The target was a phosphohydrolase from Actinomycetes.

Target sequence: MSGNLGAPQVAAASLHDIGYAPALAHTGFHPLDGARWLQDQGVEERLVCLVAHHTAALVEAQRRGLRAELEEFCFEDSEVTDALWYADLTSSPIGEAVDVDTRLGEILVRYGPGTVVFDSITQARPGLEAAVRRVEGRLAALNRR

Starting binder sequence: MRRRRLRRVFRTAARTARYSKRYLRSGGAKAPPSLESVASYFFRVNPDLPYTKEEFLAFILKR

Here is the predicted structure of the unmutated complex.
Amino acid sequence: MSGNLGAPQVAAASLHDIGYAPALAHTGFHPLDGARWLQDQGVEERLVCLVAHHTAALVEAQRRGLRAELEEFCFEDSEVTDALWYADLTSSPIGEAVDVDTRLGEILVRYGPGTVVFDSITQARPGLEAAVRRVEGRLAALNRR
Amino acid sequence: MRRRRLRRVFRTAARTARYSKRYLRSGGAKAPPSLESVASYFFRVNPDLPYTKEEFLAFILKR
């Protein structure tokens, strides 16, 4: 497969926030709402699962009481997942490029301590930062060669 | 060659995430989205892709 069609992280990035669409917002948890809709549309299961679990969604799902529902979609521990999470974390809510620390800080300020989102990001932060470091390390290695 | 391809894949994924957020959160998705509308937006904001919208839809639908 030439070009970007053999790069599932690109396709997943295009689809990852679909669950924010008001007509799809059945639970209000967009990774799950998006994944369910994509599955109903006949989207490839790997892409559906990448969307379901994007950006450590399982941590927030647990705090929302939606863990069992999210676990109906397989989690993929891979460079593809890391790339998708990186792409998500380097994008502001209005779609501008940001660095990951700025993005995480903005989320923590917007939601405030004790909210589901704040607590979920705080809990997930080491895993999110590890994924980012892996991507940045790969990109740095590519630049040195 | 593999180095350049991988860099472009990461940059494309990040750019795609940014444009998806703009489309979905800016009110462009007031009506229920369709795969067609998502694909059309993706190709409007990424005009230099080496494949067509039809090829993208076939890829995500396993055709």

All structures and outcomes were computed by prediction, with nothing measured in the lab.

## Design 1: position 12

The mutation p.Thr12Ala, in the binder's first helix, performed on a par with the starting reference in silico and was not kept. Threonine had rested against target Val10, which the smaller alanine only grazed, suggesting that this contact contributed little.

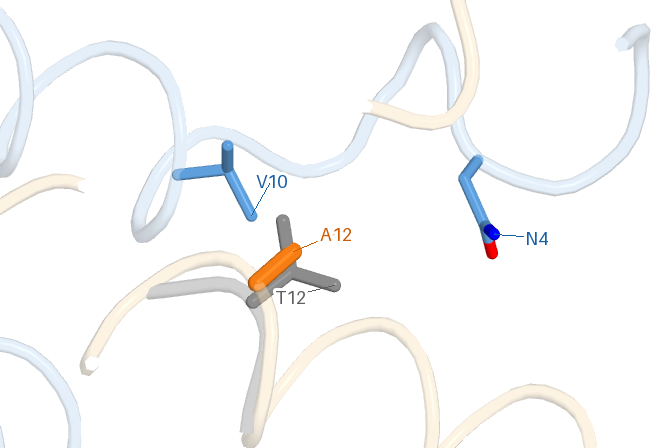
p.Thr12Ala near target Asn4 and Val10, with the old side chain gray, the new one orange and target residues blue. Only one of the repeated predictions is pictured each time, with dashes for its possible hydrogen bonds; some don't hold up in repeat predictions, and the text doesn't count them.

## Design 2: position 60

In the third helix, p.Ile60Val made no appreciable difference and was set aside. Valine, one carbon shorter, still met target Leu47 and preserved the hydrogen bond to target Glu44, which joined backbone to backbone.

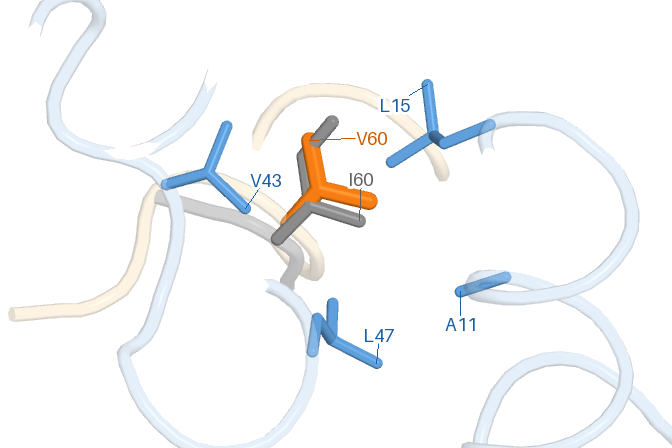
p.Ile60Val with target Ala11, Leu15, Val43 and Leu47.

## Design 3: position 25

With p.Arg25Tyr in the first helix, the design matched the reference, which was retained. Arginine had formed a salt bridge with target Asp17 and a hydrogen bond with target Tyr20, whereas tyrosine found no stable partner. Relief of repulsion from nearby target Arg103 may have offset those losses.

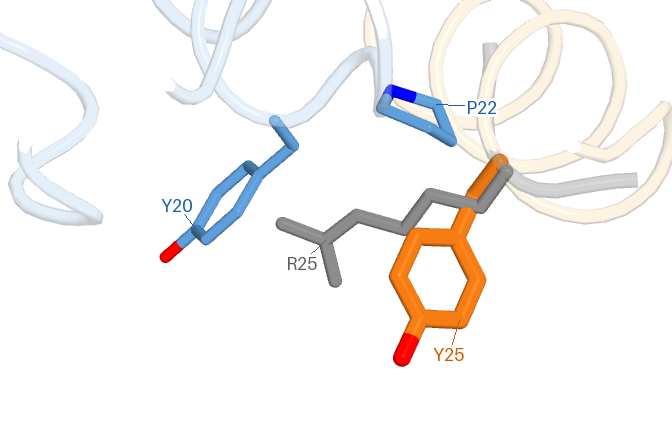
p.Arg25Tyr with target Tyr20 and Pro22, the old binder superimposed on the new pose.

## Design 4: positions 14 and 38

Together, p.Ala14Val (first helix) and p.Val38Leu (second helix) outperformed the reference in silico and were carried forward. Alanine had touched target Ala87, while valine also reached target Tyr86, as binder Phe10 now did. Position 38 only brushed target Ser14, Leu15 and Ile18 with either residue. Fuller hydrophobic packing was a plausible explanation, but neither mutation was tested alone.

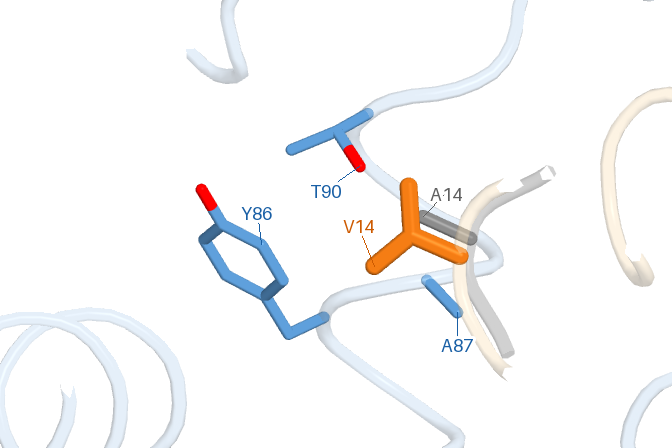
p.Ala14Val with target Tyr86, Ala87 and Thr90.

## Design 5: position 42

The second-helix mutation p.Phe42Tyr underperformed in silico and was dropped. Phenylalanine had no persistent target contact in the reference, and tyrosine merely skimmed target Val10. The added hydroxyl gained no hydrogen bond to the target and may have disturbed neighboring packing, since binder Phe59 lost target Leu5.

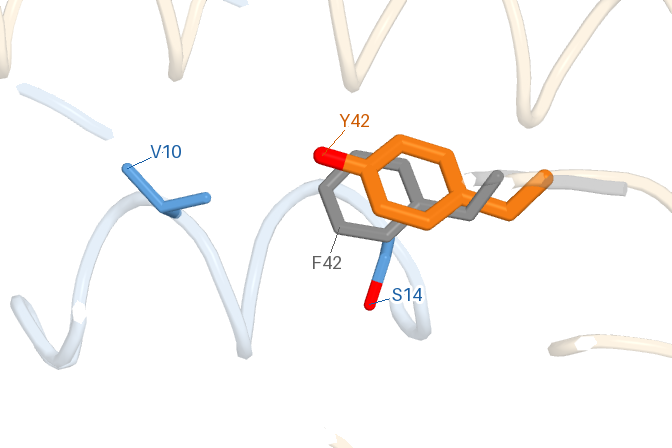
p.Phe42Tyr with target Val10 and Ser14.

## Design 6: positions 7, 35 and 59

Combining p.Arg7Met, p.Leu35Met and p.Phe59Trp, one in each helix, left performance level and the reference unchanged. Met7 exchanged a hydrogen bond to the backbone of target Leu142 for packing against target Leu139. Met35 kept target Trp37 but lost Val43, and the larger Trp59 reached target Asn4 and Leu47 while leaving Gly6. Gains and losses may have cancelled.

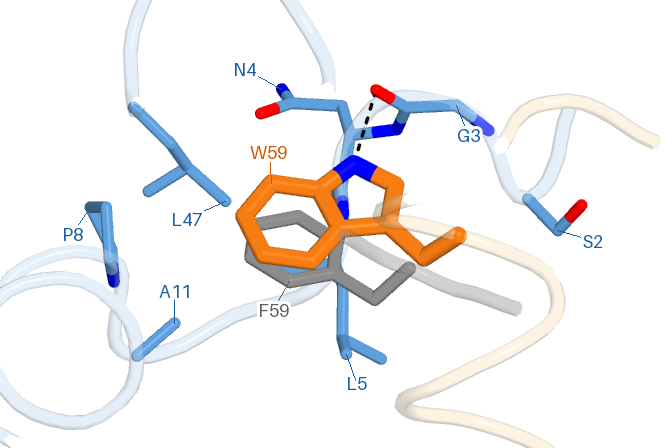
p.Phe59Trp with target residues including Asn4, Leu5, Pro8, Ala11 and Leu47.

## Design 7: position 18

On its own, p.Arg18Thr in the first helix underperformed and was discarded. Arginine had stretched along the target loop containing Ser91, Gly95 and Ala97, and the shorter threonine no longer reached Ala97. Binder Lys21 gained hydrogen bonds but lost its salt bridge to target Asp17. A long side chain at position 18 apparently helped seat the helix against this loop.

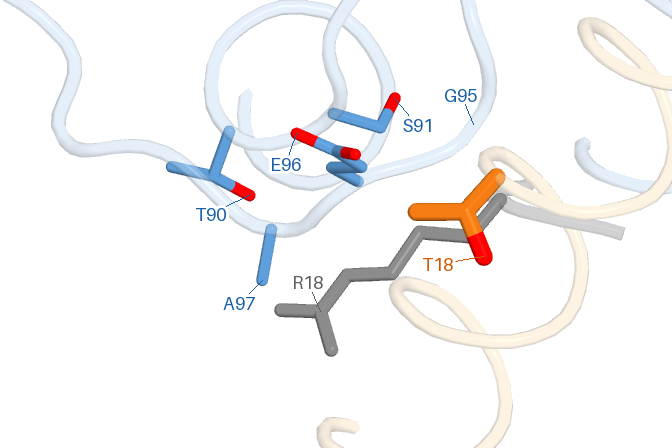
p.Arg18Thr with target Thr90, Ser91, Gly95, Glu96 and Ala97.

## Design 8: position 42

The second-helix mutation p.Phe42Ile outperformed the reference in silico and became part of it. Unlike phenylalanine, isoleucine settled against target Ser14. Binder Thr16 also gained target Val10, and binder Arg18 formed hydrogen bonds to target Ser91 and the Thr90 backbone. A compact aliphatic side chain may have allowed a closer fit than either aromatic ring.

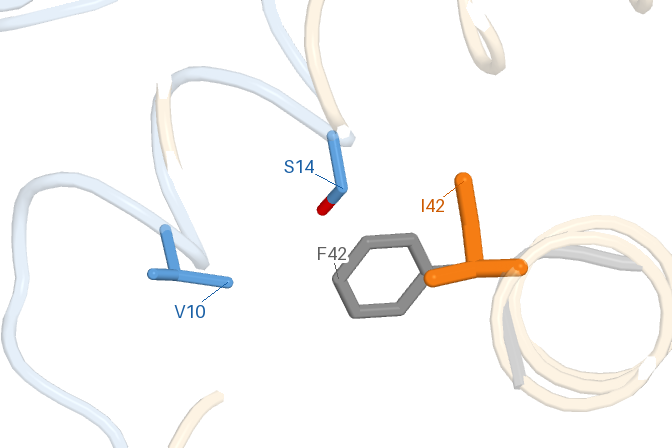
p.Phe42Ile with target Val10 and Ser14.

## Design 9: positions 3, 18 and 42

A design with p.Arg3Phe and p.Arg18Pro (first helix) and p.Ile42Val (second helix) underperformed by a wide margin and was rejected. Phe3 kept target Leu142 but left Arg145, and Val42 only grazed target Ser14. Pro18 lost both of arginine's hydrogen bonds and touched only target Gly95. Proline tends to disrupt helices, making it a likely contributor, although its effect was not isolated.

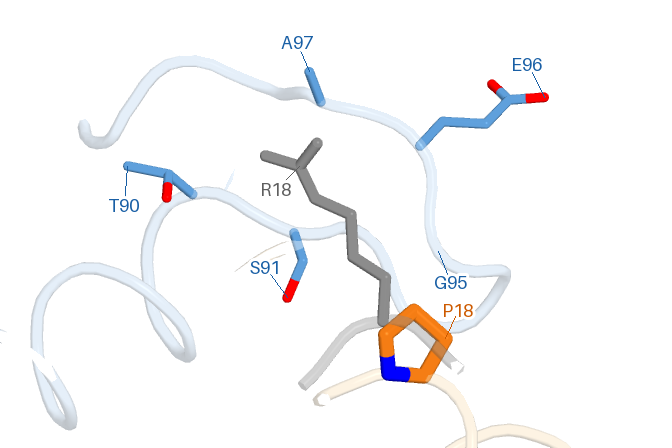
p.Arg18Pro with target Thr90, Ser91, Gly95, Glu96 and Ala97.

## Design 10: positions 10 and 16

The first-helix pair p.Phe10Leu and p.Thr16Ser underperformed in silico, so the reference stood. Leucine remained among target Ala83, Val135 and Leu139 but lost phenylalanine's contact with target Tyr86. Serine, lacking threonine's methyl group, lost target Val10. Either reduction in nonpolar packing could have been responsible.

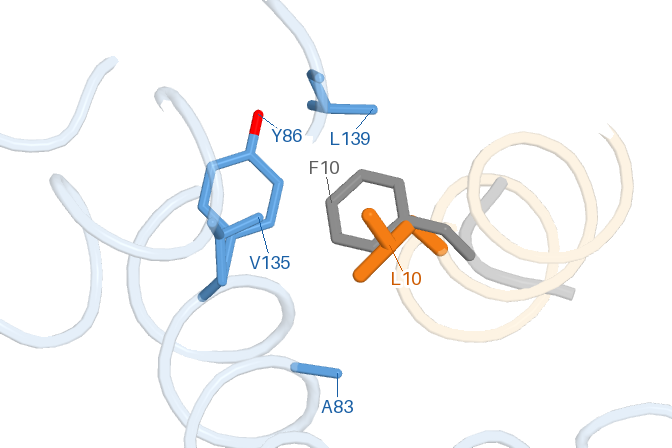
p.Phe10Leu with target Ala83, Tyr86, Val135 and Leu139.

## Design 11: positions 16, 17 and 59

With p.Thr16Glu and p.Ala17Gly (first helix) and p.Phe59Tyr (third helix), the design heavily underperformed and was not retained. Glu16 gained a hydrogen bond to target Ser14 but lost Val10. Gly17 lost target Ala87 and may have loosened the helix. Tyr59 left target Ala7 and Pro8, meeting Leu47 and bonding to the Leu5 backbone instead. The new hydrogen bonds seemed insufficient to compensate, especially as binder Arg18 lost both of its own.

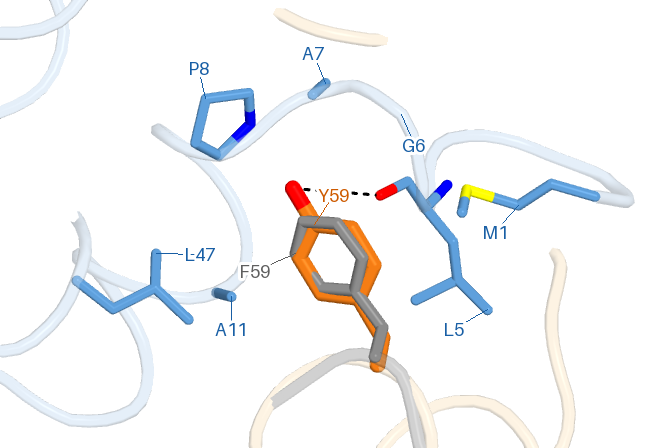
p.Phe59Tyr with target residues including Leu5, Ala7, Pro8, Ala11 and Leu47.

## Design 12: positions 3, 6 and 34

The combination of p.Arg3Ala and p.Leu6Lys (first helix) with p.Ser34Thr (the following loop) outperformed the reference in silico and replaced it. Alanine gave up most of arginine's packing but removed a positive charge beside target Arg145. Lys6 lay against target Leu142 as leucine had, and Thr34, like serine, only brushed target Trp37. Reduced repulsion may have helped, but no single mutation could be credited.

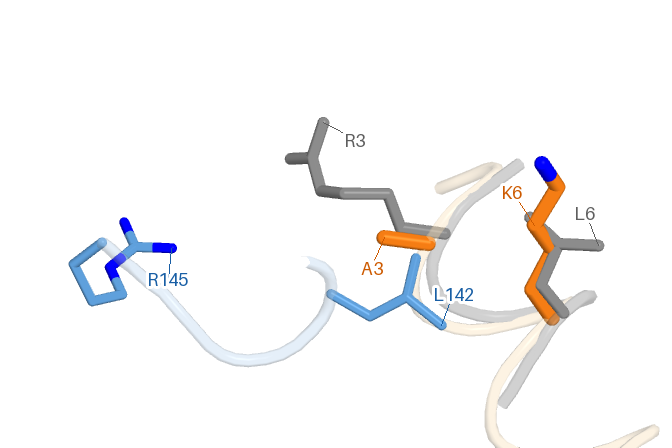
p.Arg3Ala and p.Leu6Lys with target Leu142 and Arg145.

## Design 13: positions 16 and 61

Pairing p.Thr16Ser (first helix) with p.Leu61Arg (third helix) gave a design that underperformed and was dropped. Serine kept target Ser14 but lost Val10 and Ala13. Leucine had rested on target Val43, which the charged arginine scarcely reached. Both mutations thus weakened nonpolar contacts, a possible cause of the decline.

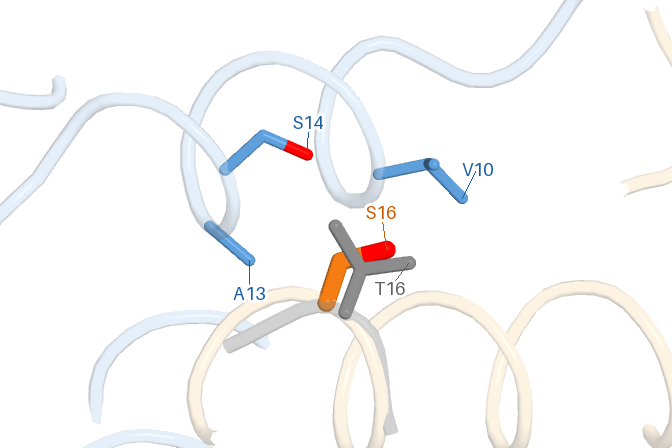
p.Thr16Ser with target Val10, Ala13 and Ser14.

## Design 14: positions 3 and 59

The mutations p.Ala3Val (first helix) and p.Phe59Leu (third helix) underperformed in silico and were not adopted. Valine added packing against target Leu142 and Arg145. Leucine, however, retained only target Ala7, whereas phenylalanine had also covered target Pro8, Ala11 and Leu47. Loss of the broad ring appeared the likelier cause.

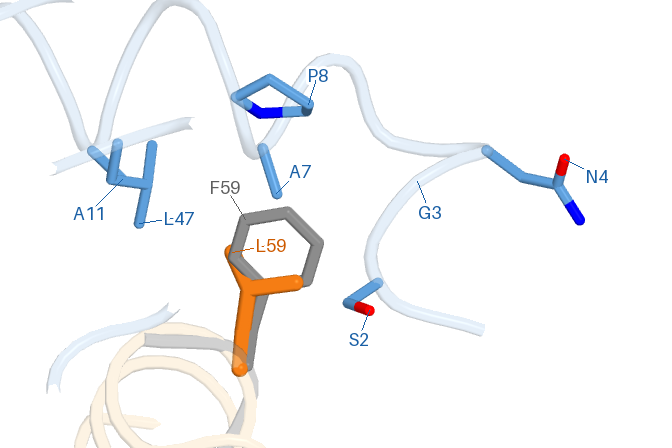
p.Phe59Leu with target residues including Ala7, Pro8, Ala11 and Leu47.

## Design 15: positions 16, 22 and 61

When p.Thr16Ser and p.Arg22Gln (first helix) accompanied p.Leu61Arg (third helix), the design strongly underperformed and was discarded. Ser16 again lost target Val10, and Arg61 made only glancing contacts around target Val43. Gln22 preserved arginine's hydrogen bond to the target Gly95 backbone. Only p.Arg22Gln distinguished this design from Design 13, but its local contacts did not explain the larger drop.

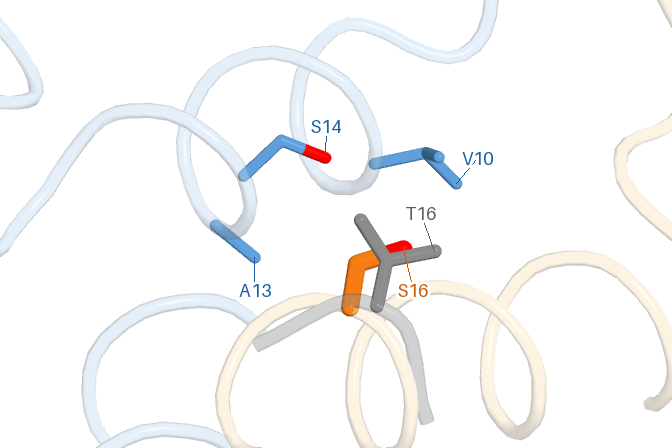
p.Thr16Ser with target Val10, Ala13 and Ser14.

## Design 16: positions 6 and 22

Two first-helix mutations, p.Lys6Glu and p.Arg22Gln, underperformed in silico, leaving the reference in place. Glu6 kept target Leu142 and formed a salt bridge with target Arg138, but also placed its negative charge near target Glu79. Gln22 still bonded to target Gly95, while binder Arg18 lost its hydrogen bonds. The repulsion and those losses may have outweighed the new salt bridge.

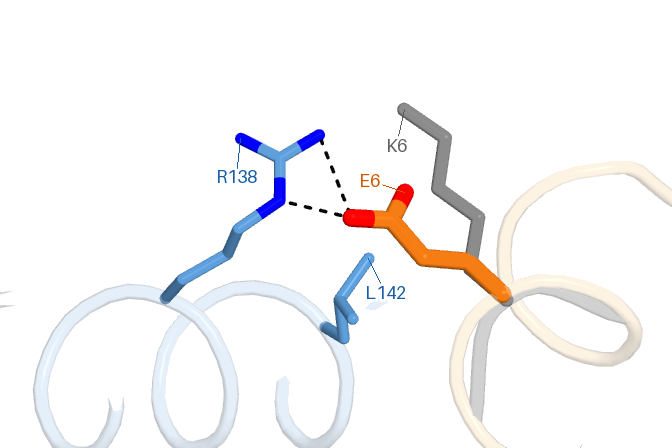
p.Lys6Glu with target Arg138 and Leu142.

## Design 17: positions 9, 22 and 35

A design carrying p.Val9Ser and p.Arg22Gln (first helix) and p.Leu35Ile (second helix) performed comparably to the reference and was not kept. Ser9 replaced packing against target Gly6 and Gln9 with a hydrogen bond to Gln9. Gln22 held its bond to target Gly95, and Ile35 stayed on target Trp37 while trading Val43 for Leu38 and Gln41. These exchanges appeared roughly balanced.

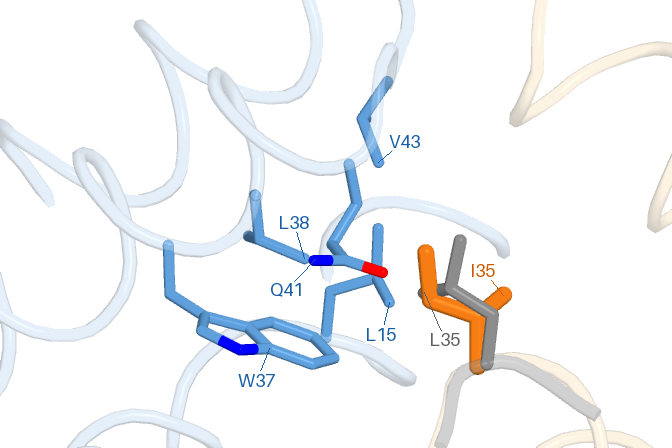
p.Leu35Ile with target Leu15, Trp37, Leu38, Gln41 and Val43.

## Design 18: positions 9, 16 and 35

The set of p.Val9Ser and p.Thr16Ser (first helix) with p.Leu35Ile (second helix) greatly underperformed in silico and was rejected. Ser9 bonded to target Gln9 and the Gly6 backbone, and Ile35 met target Trp37 and Gln41. Ser16 once more lost target Val10, and binder Arg25 lost its salt bridge to target Asp17. Since Design 17 had tolerated the mutations at 9 and 35, p.Thr16Ser was the likeliest cause.

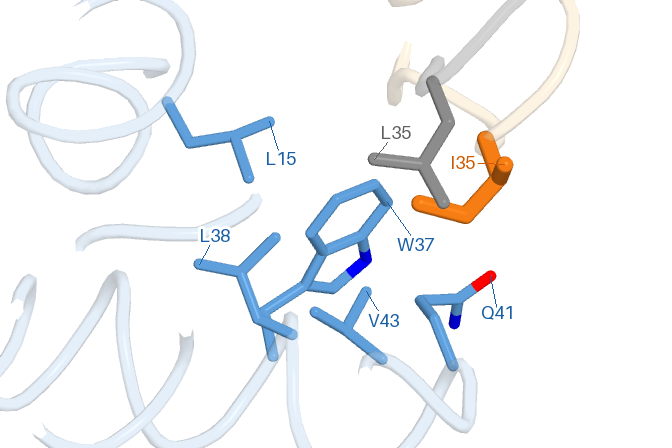
p.Leu35Ile with target Leu15, Trp37, Leu38, Gln41 and Val43.

## Final design

Design 12 was the best overall and far outperformed the starting binder in silico, with a confidently predicted interface. It carried p.Arg3Ala, p.Leu6Lys, p.Ala14Val, p.Ser34Thr, p.Val38Leu and p.Phe42Ile.

Final binder sequence: MRARRKRRVFRTAVRTARYSKRYLRSGGAKAPPTLESLASYIFRVNPDLPYTKEEFLAFILKR

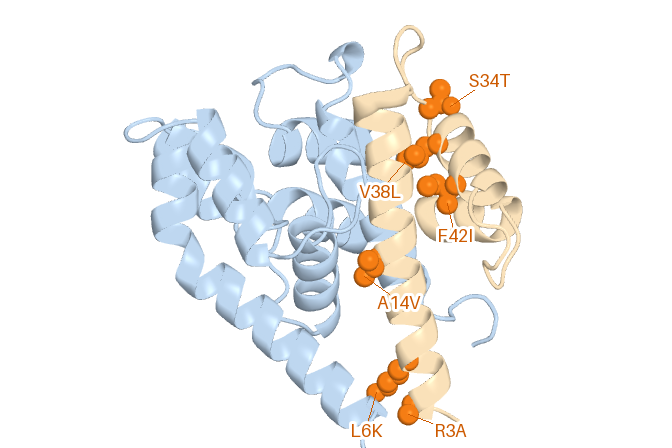
The final complex, with the target pale blue, the binder pale orange and side chains that differ from the start as orange spheres.

## What the predictions favored

The binder's first helix carried much of the modelled interface. The predictions favored Phe10 against target Ala83, Tyr86, Val135 and Leu139, Val14 against target Ala87, and Thr16 against target Val10. Every design that replaced Thr16 lost that contact and underperformed, though always alongside other mutations. A long arginine suited binder position 18, beside the target loop from Ser91 to Ala97. Binder Lys21, never mutated, formed salt bridges with target Asp17 and Asp88.

Elsewhere in the binder, isoleucine was favored over an aromatic ring at 42, although its contact with target Ser14 did not persist in the final model. Position 59 appeared to suit phenylalanine or tryptophan over target Pro8, Ala11 and Leu47, and position 61 a nonpolar residue against target Val43. Positions 12, 25 and 60 tolerated the single mutations tried.

The predictions argued against shortening Arg18 and, less directly, against proline or glycine within the first helix, trimming the hydrophobic contacts, or placing like charges near target Glu79 or Arg145. New hydrogen bonds and salt bridges did not reliably improve a design.